Interviewer: The binder covers a patch of strands and loops on an adhesin-like protein from Methanobrevibacter. It is an 80-residue minibinder, and these are the sequences.

Target: MQPGEYIITAEYNDCRVSNNIKVLPVLTAENLTKKYGAKDQFVATLLDGQGKAYANQTVTFNVNGMFYNKVTDSSGQAKLNINLMPGEYIITSSYNETNVANKITVES

Starting binder: SNADEVDVELTVDGKTIEVTITFGDTIKFIYKGSDTTVTESREYAEANPGFQVNFEGLTPEQQEAVNEVVREKVREYLAQ

Here is the predicted structure of the unmutated complex.
Amino acid sequence: MQPGEYIITAEYNDCRVSNNIKVLPVLTAENLTKKYGAKDQFVATLLDGQGKAYANQTVTFNVNGMFYNKVTDSSGQAKLNINLMPGEYIITSSYNETNVANKITVES
Amino acid sequence: SNADEVDVELTVDGKTIEVTITFGDTIKFIYKGSDTTVTESREYAEANPGFQVNFEGLTPEQQEAVNEVVREKVREYLAQ
Repeated sequence: MQPGEYIITAEYNDCRVSNNIKVLPVLTAENLTKKYGAKDQFVATLLDGQGKAYANQTVTFNVNGMFYNKVTDSSGQAKLNINLMPGEYIITSSYNETNVANKITVES
Repeated sequence: SNADEVDVELTVDGKTIEVTITFGDTIKFIYKGSDTTVTESREYAEANPGFQVNFEGLTPEQQEAVNEVVREKVREYLAQ
């Protein structure tokens, strides 16, 4: 079942009952440790409500107060090349109402 | 002159780097060497004058050089 809100209607004779359900996507990511100048990417993975890769969706990354929009590929992955100075950073990945925070460590 | 857009161009290690900075409800950094537009709030820029934009596809030296120029242009705009 794809993410979203659904109306499920049960009907018996001329009586109807409707209820709303909400199916949410799953956004995950792991901490990244890389050497300054290395080509390692920060990756967030987006799955739909059935655990399938959710392609062609926009994930927003926030690092150092800067926002980066990346589109998920056929594997549900959105990627950001990290070219920040040596140090430690918190990156937040966002999709709709879902937020995931991770640590990026850039080593000298 | 026109306070809503500034073009930055510099050459570092033989690579010409072009960034367009737009000043609207937010500050946007558009680097032609990447498919990513970077957005910064005006409030964040004012509170953090040493901010660092992550420009993809640049060497560390190029990244540092372009950020020096970008910070200067943002500071000049905000001081108007």

How do they meet?

Designer: A binder strand pairs with the target's Phe67, beside Met66 and Tyr68, while a long binder loop runs along target residues Leu80 to Met85. All structures and binding effects here are computed, and none has been tested experimentally.

Interviewer: The first trial is E40I. What does the binder's Glu40 touch?

Designer: It sits in the pairing strand, against the target's Met66. With isoleucine, predicted binding is weaker than for the starting design, our running best. The variant has no reliable placement, but extra hydrophobicity beside this methionine seems insufficient.

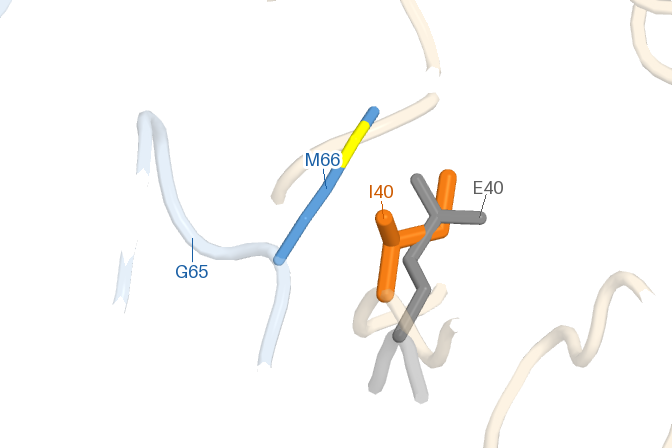
E40I near target Gly65 and Met66, with the old side chain gray, the new one orange and target residues blue. Each close-up shows one of several predicted models, with close polar atoms joined by dashes; the text goes by what most predictions agree on, which may be fewer bonds.

Interviewer: What about F29V?

Designer: Phe29, in the binder's third strand, has no consistent contact with the target. The variant is predicted to bind more weakly, and its position is uncertain. Contacts don't explain this, though the ring may support the binder's fold.

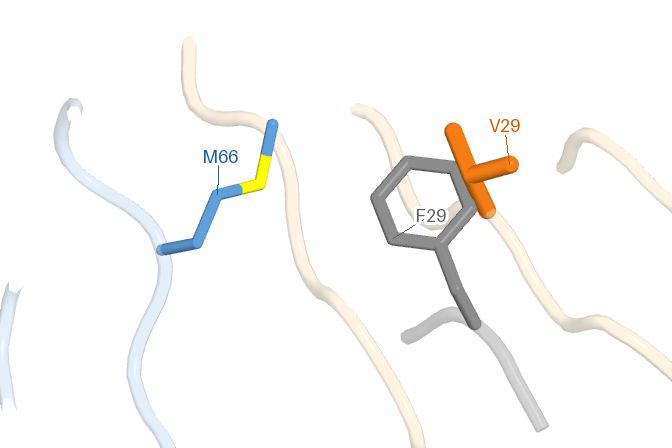
F29V, with target Met66.

Interviewer: And Q52M, E56H and Q63H together?

Designer: In the binder's loop, Gln52 lies against target Leu84 and Met85, hydrogen-bonding to the latter's backbone. Glu56 forms a salt bridge with target Lys70, touches Leu80 and hydrogen-bonds to Asn81. Gln63, in the second helix, bonds to the backbone of target Asn83. Predicted binding is much weaker, with no dependable pose. Several polar links are at risk, so I can't blame one substitution.

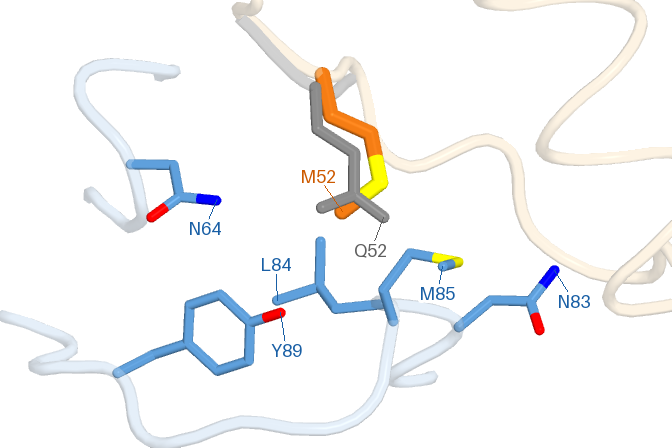
Q52M overlaid on the earlier pose, near target Asn83, Leu84, Met85 and Tyr89.

Interviewer: How do E40M, N54L and E64A fare?

Designer: Besides Glu40, this replaces the loop's Asn54, which touches target Tyr68 and Leu84 and hydrogen-bonds to the backbones of Asn81 and Asn83. The binder's Glu64, in the second helix, bonds to target Tyr36 and touches Met85. The combination is predicted to bind more weakly. Its contacts are unclear, but leucine cannot make asparagine's side-chain bonds, which may contribute.

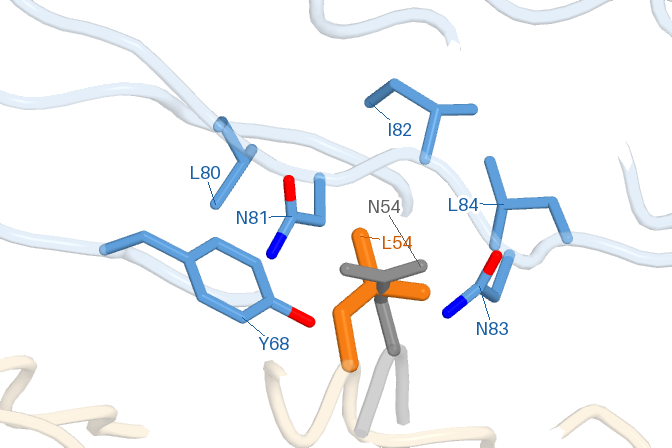
N54L among target Tyr68, Asn81, Asn83 and Leu84.

Interviewer: What does Y44F do?

Designer: Tyr44, in the binder's first helix, rests on target Asn64 and Gly65 and hydrogen-bonds to the Asn64 backbone. Predicted binding is essentially unchanged, so the running best stays. Phenylalanine covers the same two residues, suggesting that the hydroxyl is dispensable.

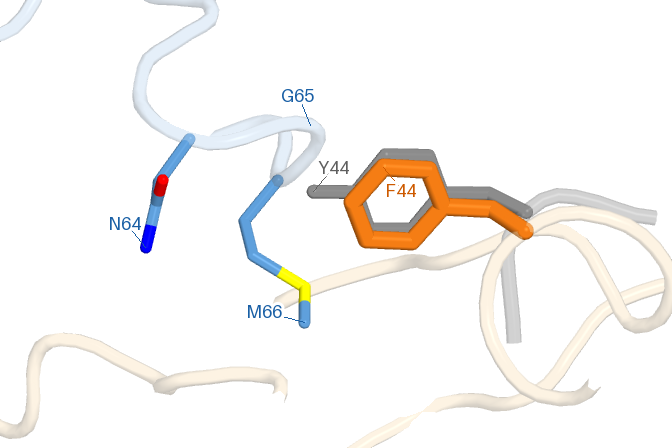
Y44F beside target Asn64, Gly65 and Met66.

Interviewer: And T39E?

Designer: The binder's Thr39 pairs backbone to backbone with target Phe67. Glutamate makes predicted binding weaker and leaves the pose unresolved. It could form the same backbone bond, but it favors strands less than threonine does, which might loosen the pairing.

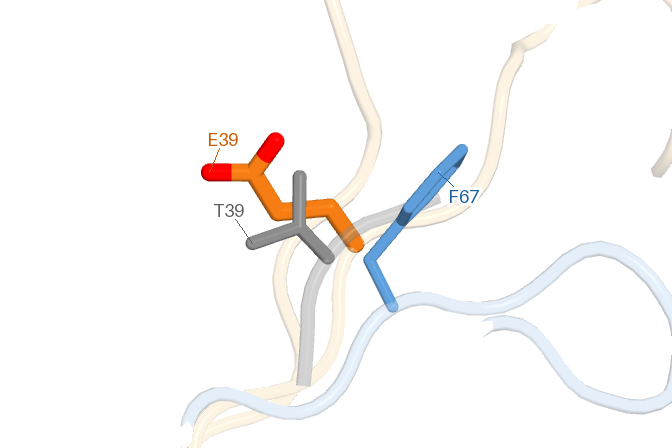
T39E opposite target Phe67.

Interviewer: What happens with Q63E?

Designer: The binder's Gln63 lies against target Asn83 and bonds to its backbone. This variant is predicted to bind more weakly. No trustworthy pose emerges, though a negative charge may sit poorly near a backbone carbonyl.

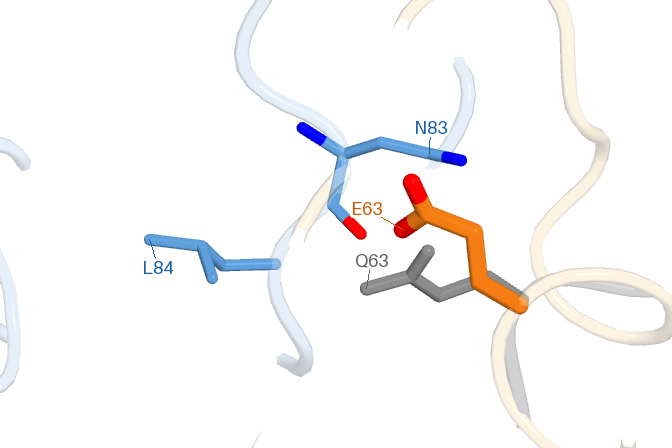
Q63E overlaid on the earlier pose, near target Asn83 and Leu84.

Interviewer: How about E40F?

Designer: This puts a ring where the binder's Glu40 meets target Met66. Predicted binding is weaker, and the placement is doubtful. Aromatic rings often suit methionine, but as with isoleucine, a purely nonpolar group may be a poor match here.

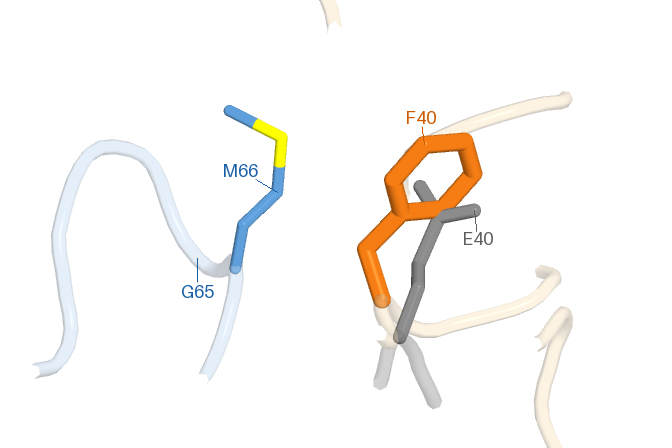
E40F beside target Gly65 and Met66.

Interviewer: Now D35G, E40K and Y44F.

Designer: The binder's Asp35, in a loop, forms a salt bridge with target Lys70. Glu40 touches target Met66, and Tyr44 covers Asn64 and Gly65. The trio is predicted to bind more weakly, without a settled pose. Y44F is neutral alone, so I suspect the lost bridge, the reversed charge or both.

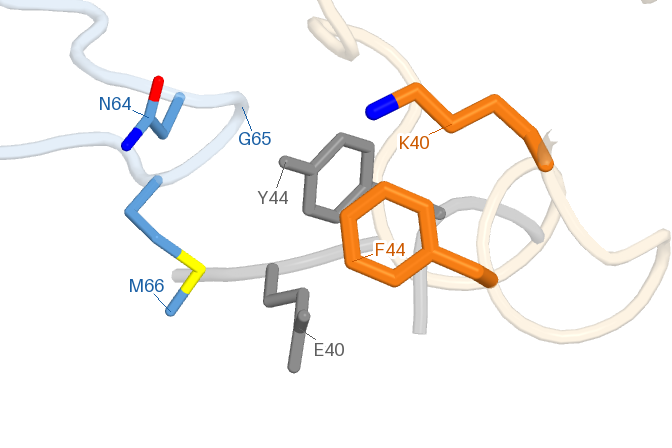
Y44F and E40K near target Asn64, Gly65 and Met66.

Interviewer: What about V53P?

Designer: Val53, in the binder's long loop, presses against target Met66. With proline, predicted binding is weaker. The new contacts are uncertain, but proline restricts the backbone and could distort the loop next to Asn54.

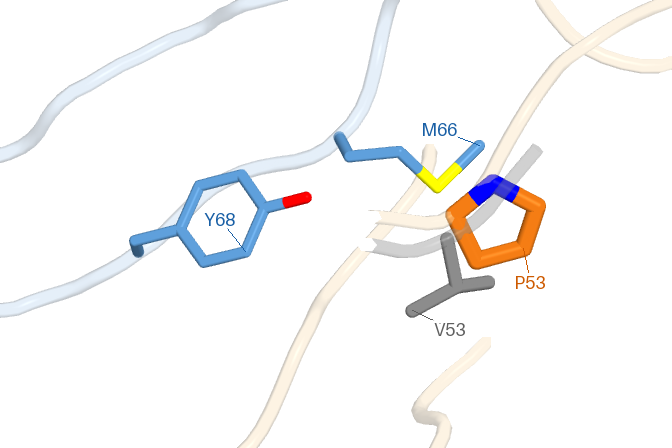
V53P near target Met66 and Tyr68.

Interviewer: And F51K, E56N and Q63M?

Designer: The loop's Phe51 also leans on target Met66, while Glu56 engages target Lys70 and Asn81, and Gln63 meets Asn83. This design is predicted to bind more weakly and cannot be placed reliably. Losing an aromatic contact, a negative charge or an amide could each matter.

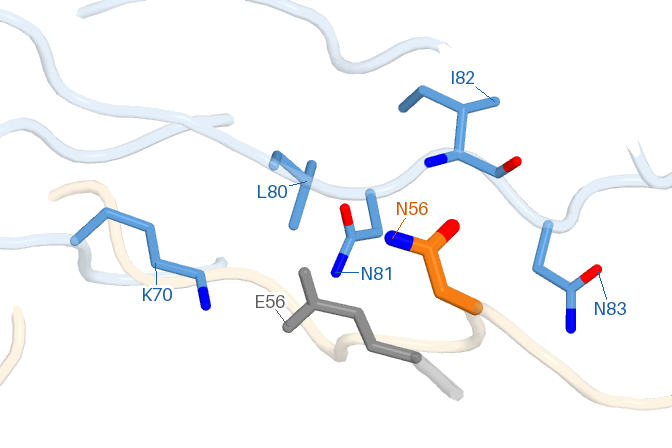
E56N overlaid on the earlier pose, near target Lys70, Leu80 and Asn81.

Interviewer: What does V38S do?

Designer: Val38, in the binder's pairing strand, nestles against target Met66 and Tyr68. Predicted binding is far weaker. There is no firm pose to inspect, but small, polar serine probably fails to cover those two hydrophobic side chains.

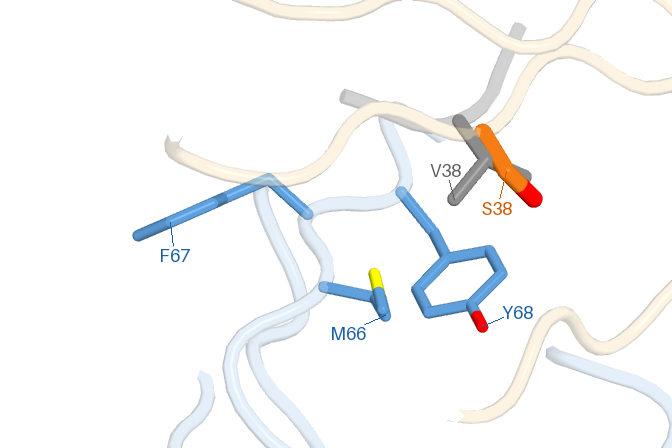
V38S overlaid on the earlier pose, beside target Met66, Phe67 and Tyr68.

Interviewer: And E56Y?

Designer: The binder's Glu56 has its salt bridge to target Lys70, its contact with Leu80 and its bonds to Asn81. The tyrosine variant is predicted to bind much more weakly, with its position undetermined. A bulky, neutral ring cannot make that bridge. The histidine and asparagine combinations also lose the charge, which fits that explanation.

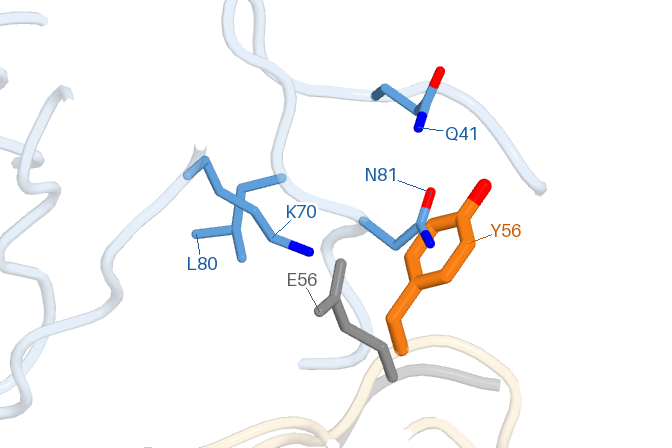
E56Y overlaid on the earlier pose, near target Gln41, Lys70, Leu80 and Asn81.

Interviewer: How do V38F, T39V and Q52T turn out?

Designer: The binder's Val38 touches target Met66 and Tyr68, Thr39 pairs with Phe67, and Gln52 reaches Leu84 and Met85. Together the substitutions make predicted binding much weaker, and no convincing pose results. Phenylalanine may crowd the strand, or threonine may fall short of Met85, but this trial cannot separate the causes.

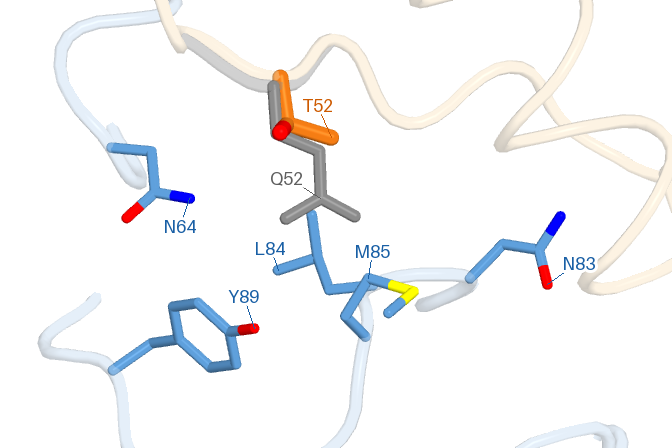
Q52T overlaid on the earlier pose, near target Leu84, Met85 and Tyr89.

Interviewer: What about N54E?

Designer: The binder's Asn54 touches target Tyr68 and Leu84 and bonds to the backbones of Asn81 and Asn83. Predicted binding is far weaker, and the pose is unreliable. An amide can both donate and accept hydrogen bonds, whereas charged glutamate only accepts. Like leucine, it probably cannot satisfy that stretch of backbone.

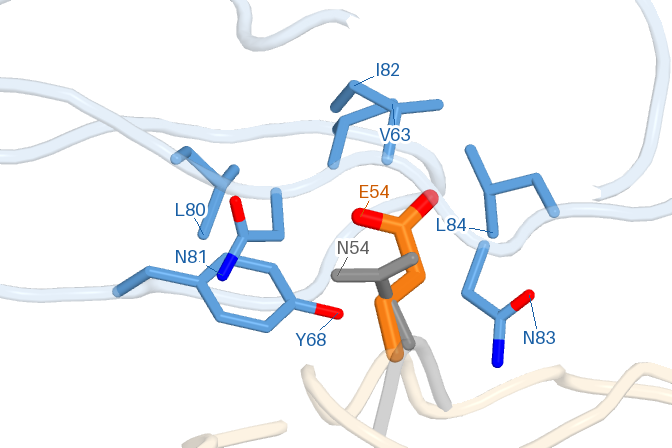
N54E overlaid on the earlier pose, among target Tyr68, Asn81, Asn83 and Leu84.

Interviewer: And E40T?

Designer: The binder's Glu40 touches only target Met66. With threonine, the design is predicted to bind much more tightly and becomes the running best. Thr40 keeps that contact and adds a hydrogen bond to the backbone of target Gly65. Its short, polar, strand-favoring side chain seems well matched. Isoleucine is similarly branched but has no hydroxyl, which points to that group as the useful difference.

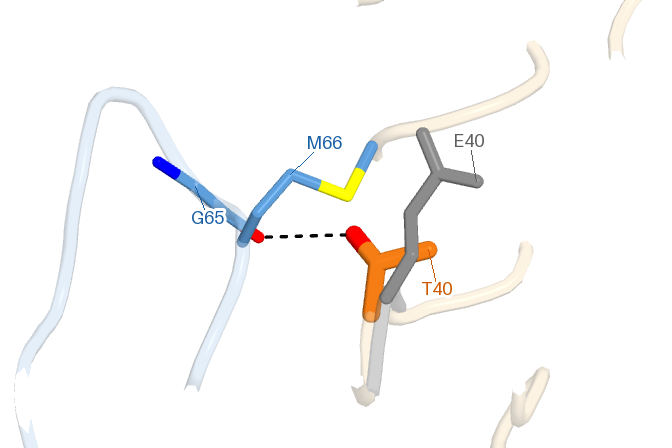
E40T beside target Gly65 and Met66.

Interviewer: On top of E40T, what do Y44F, Q63P and E64R do?

Designer: In the running best, Tyr44 bonds to the backbone of target Asn64 and rests on Asn64, Gly65 and Met66. Gln63 bonds to target Asn83, and the binder's Glu64 only grazes Met85. Predicted binding is much stronger, so all three substitutions are carried forward.

Phe44 retains the ring contacts. Pro63 gives up the hydrogen bond and just brushes target Tyr36, Asn83 and Met85, while Arg64 settles against Met85. The binder's Glu56 also regains a bond to target Asn81. Proline might steady the start of the helix, and arginine's long chain could suit methionine, but neither substitution is isolated. Gln63's bond appears expendable in this setting.

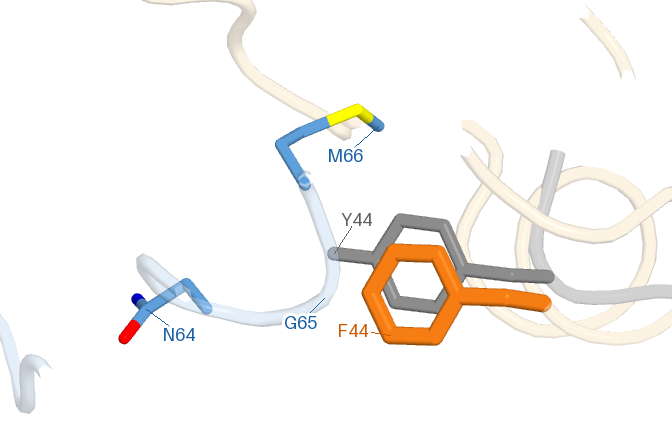
Y44F beside target Asn64, Gly65 and Met66.

Interviewer: Which design is best overall?

Designer: The one with E40T, Y44F, Q63P and E64R. It is predicted to bind much more tightly than the start, with a confidently modeled interface.

Final binder: SNADEVDVELTVDGKTIEVTITFGDTIKFIYKGSDTTVTTSREFAEANPGFQVNFEGLTPEQPRAVNEVVREKVREYLAQ

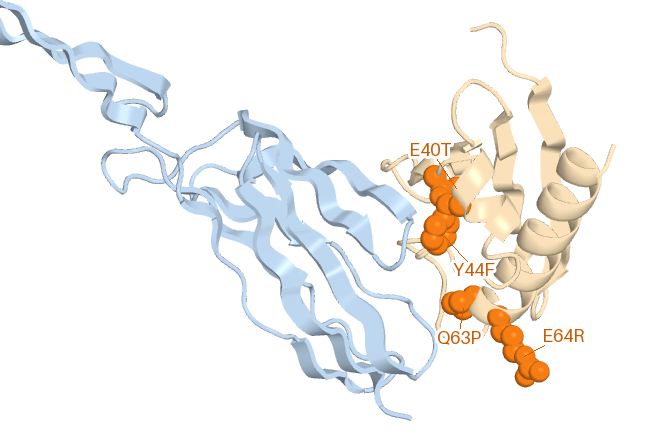
The final complex, with the target pale blue, the binder pale orange and the substituted side chains as orange spheres.

Interviewer: So what does this target want from a binder?

Designer: The predictions favor a strand paired with target Phe67, with valine at binder position 38 covering Met66 and Tyr68, and threonines at 39 and 40, the latter reaching the Gly65 backbone. The binder's Phe51, Val53 and an aromatic ring at 44 complete the cover around Met66.

In the long loop, they favor an amide at 54 for the target's Asn81 and Asn83 backbone, and a negative charge at 56 for Lys70. Gln52 keeps its bond to target Met85, and Pro63 with Arg64 is favored as part of a combination.

They disfavor purely hydrophobic replacements at 40, serine at 38, proline at 53, tyrosine at 56, glutamate at 39, 54 or 63, and shrinking Phe29 to valine, even though it makes no steady contact with the target.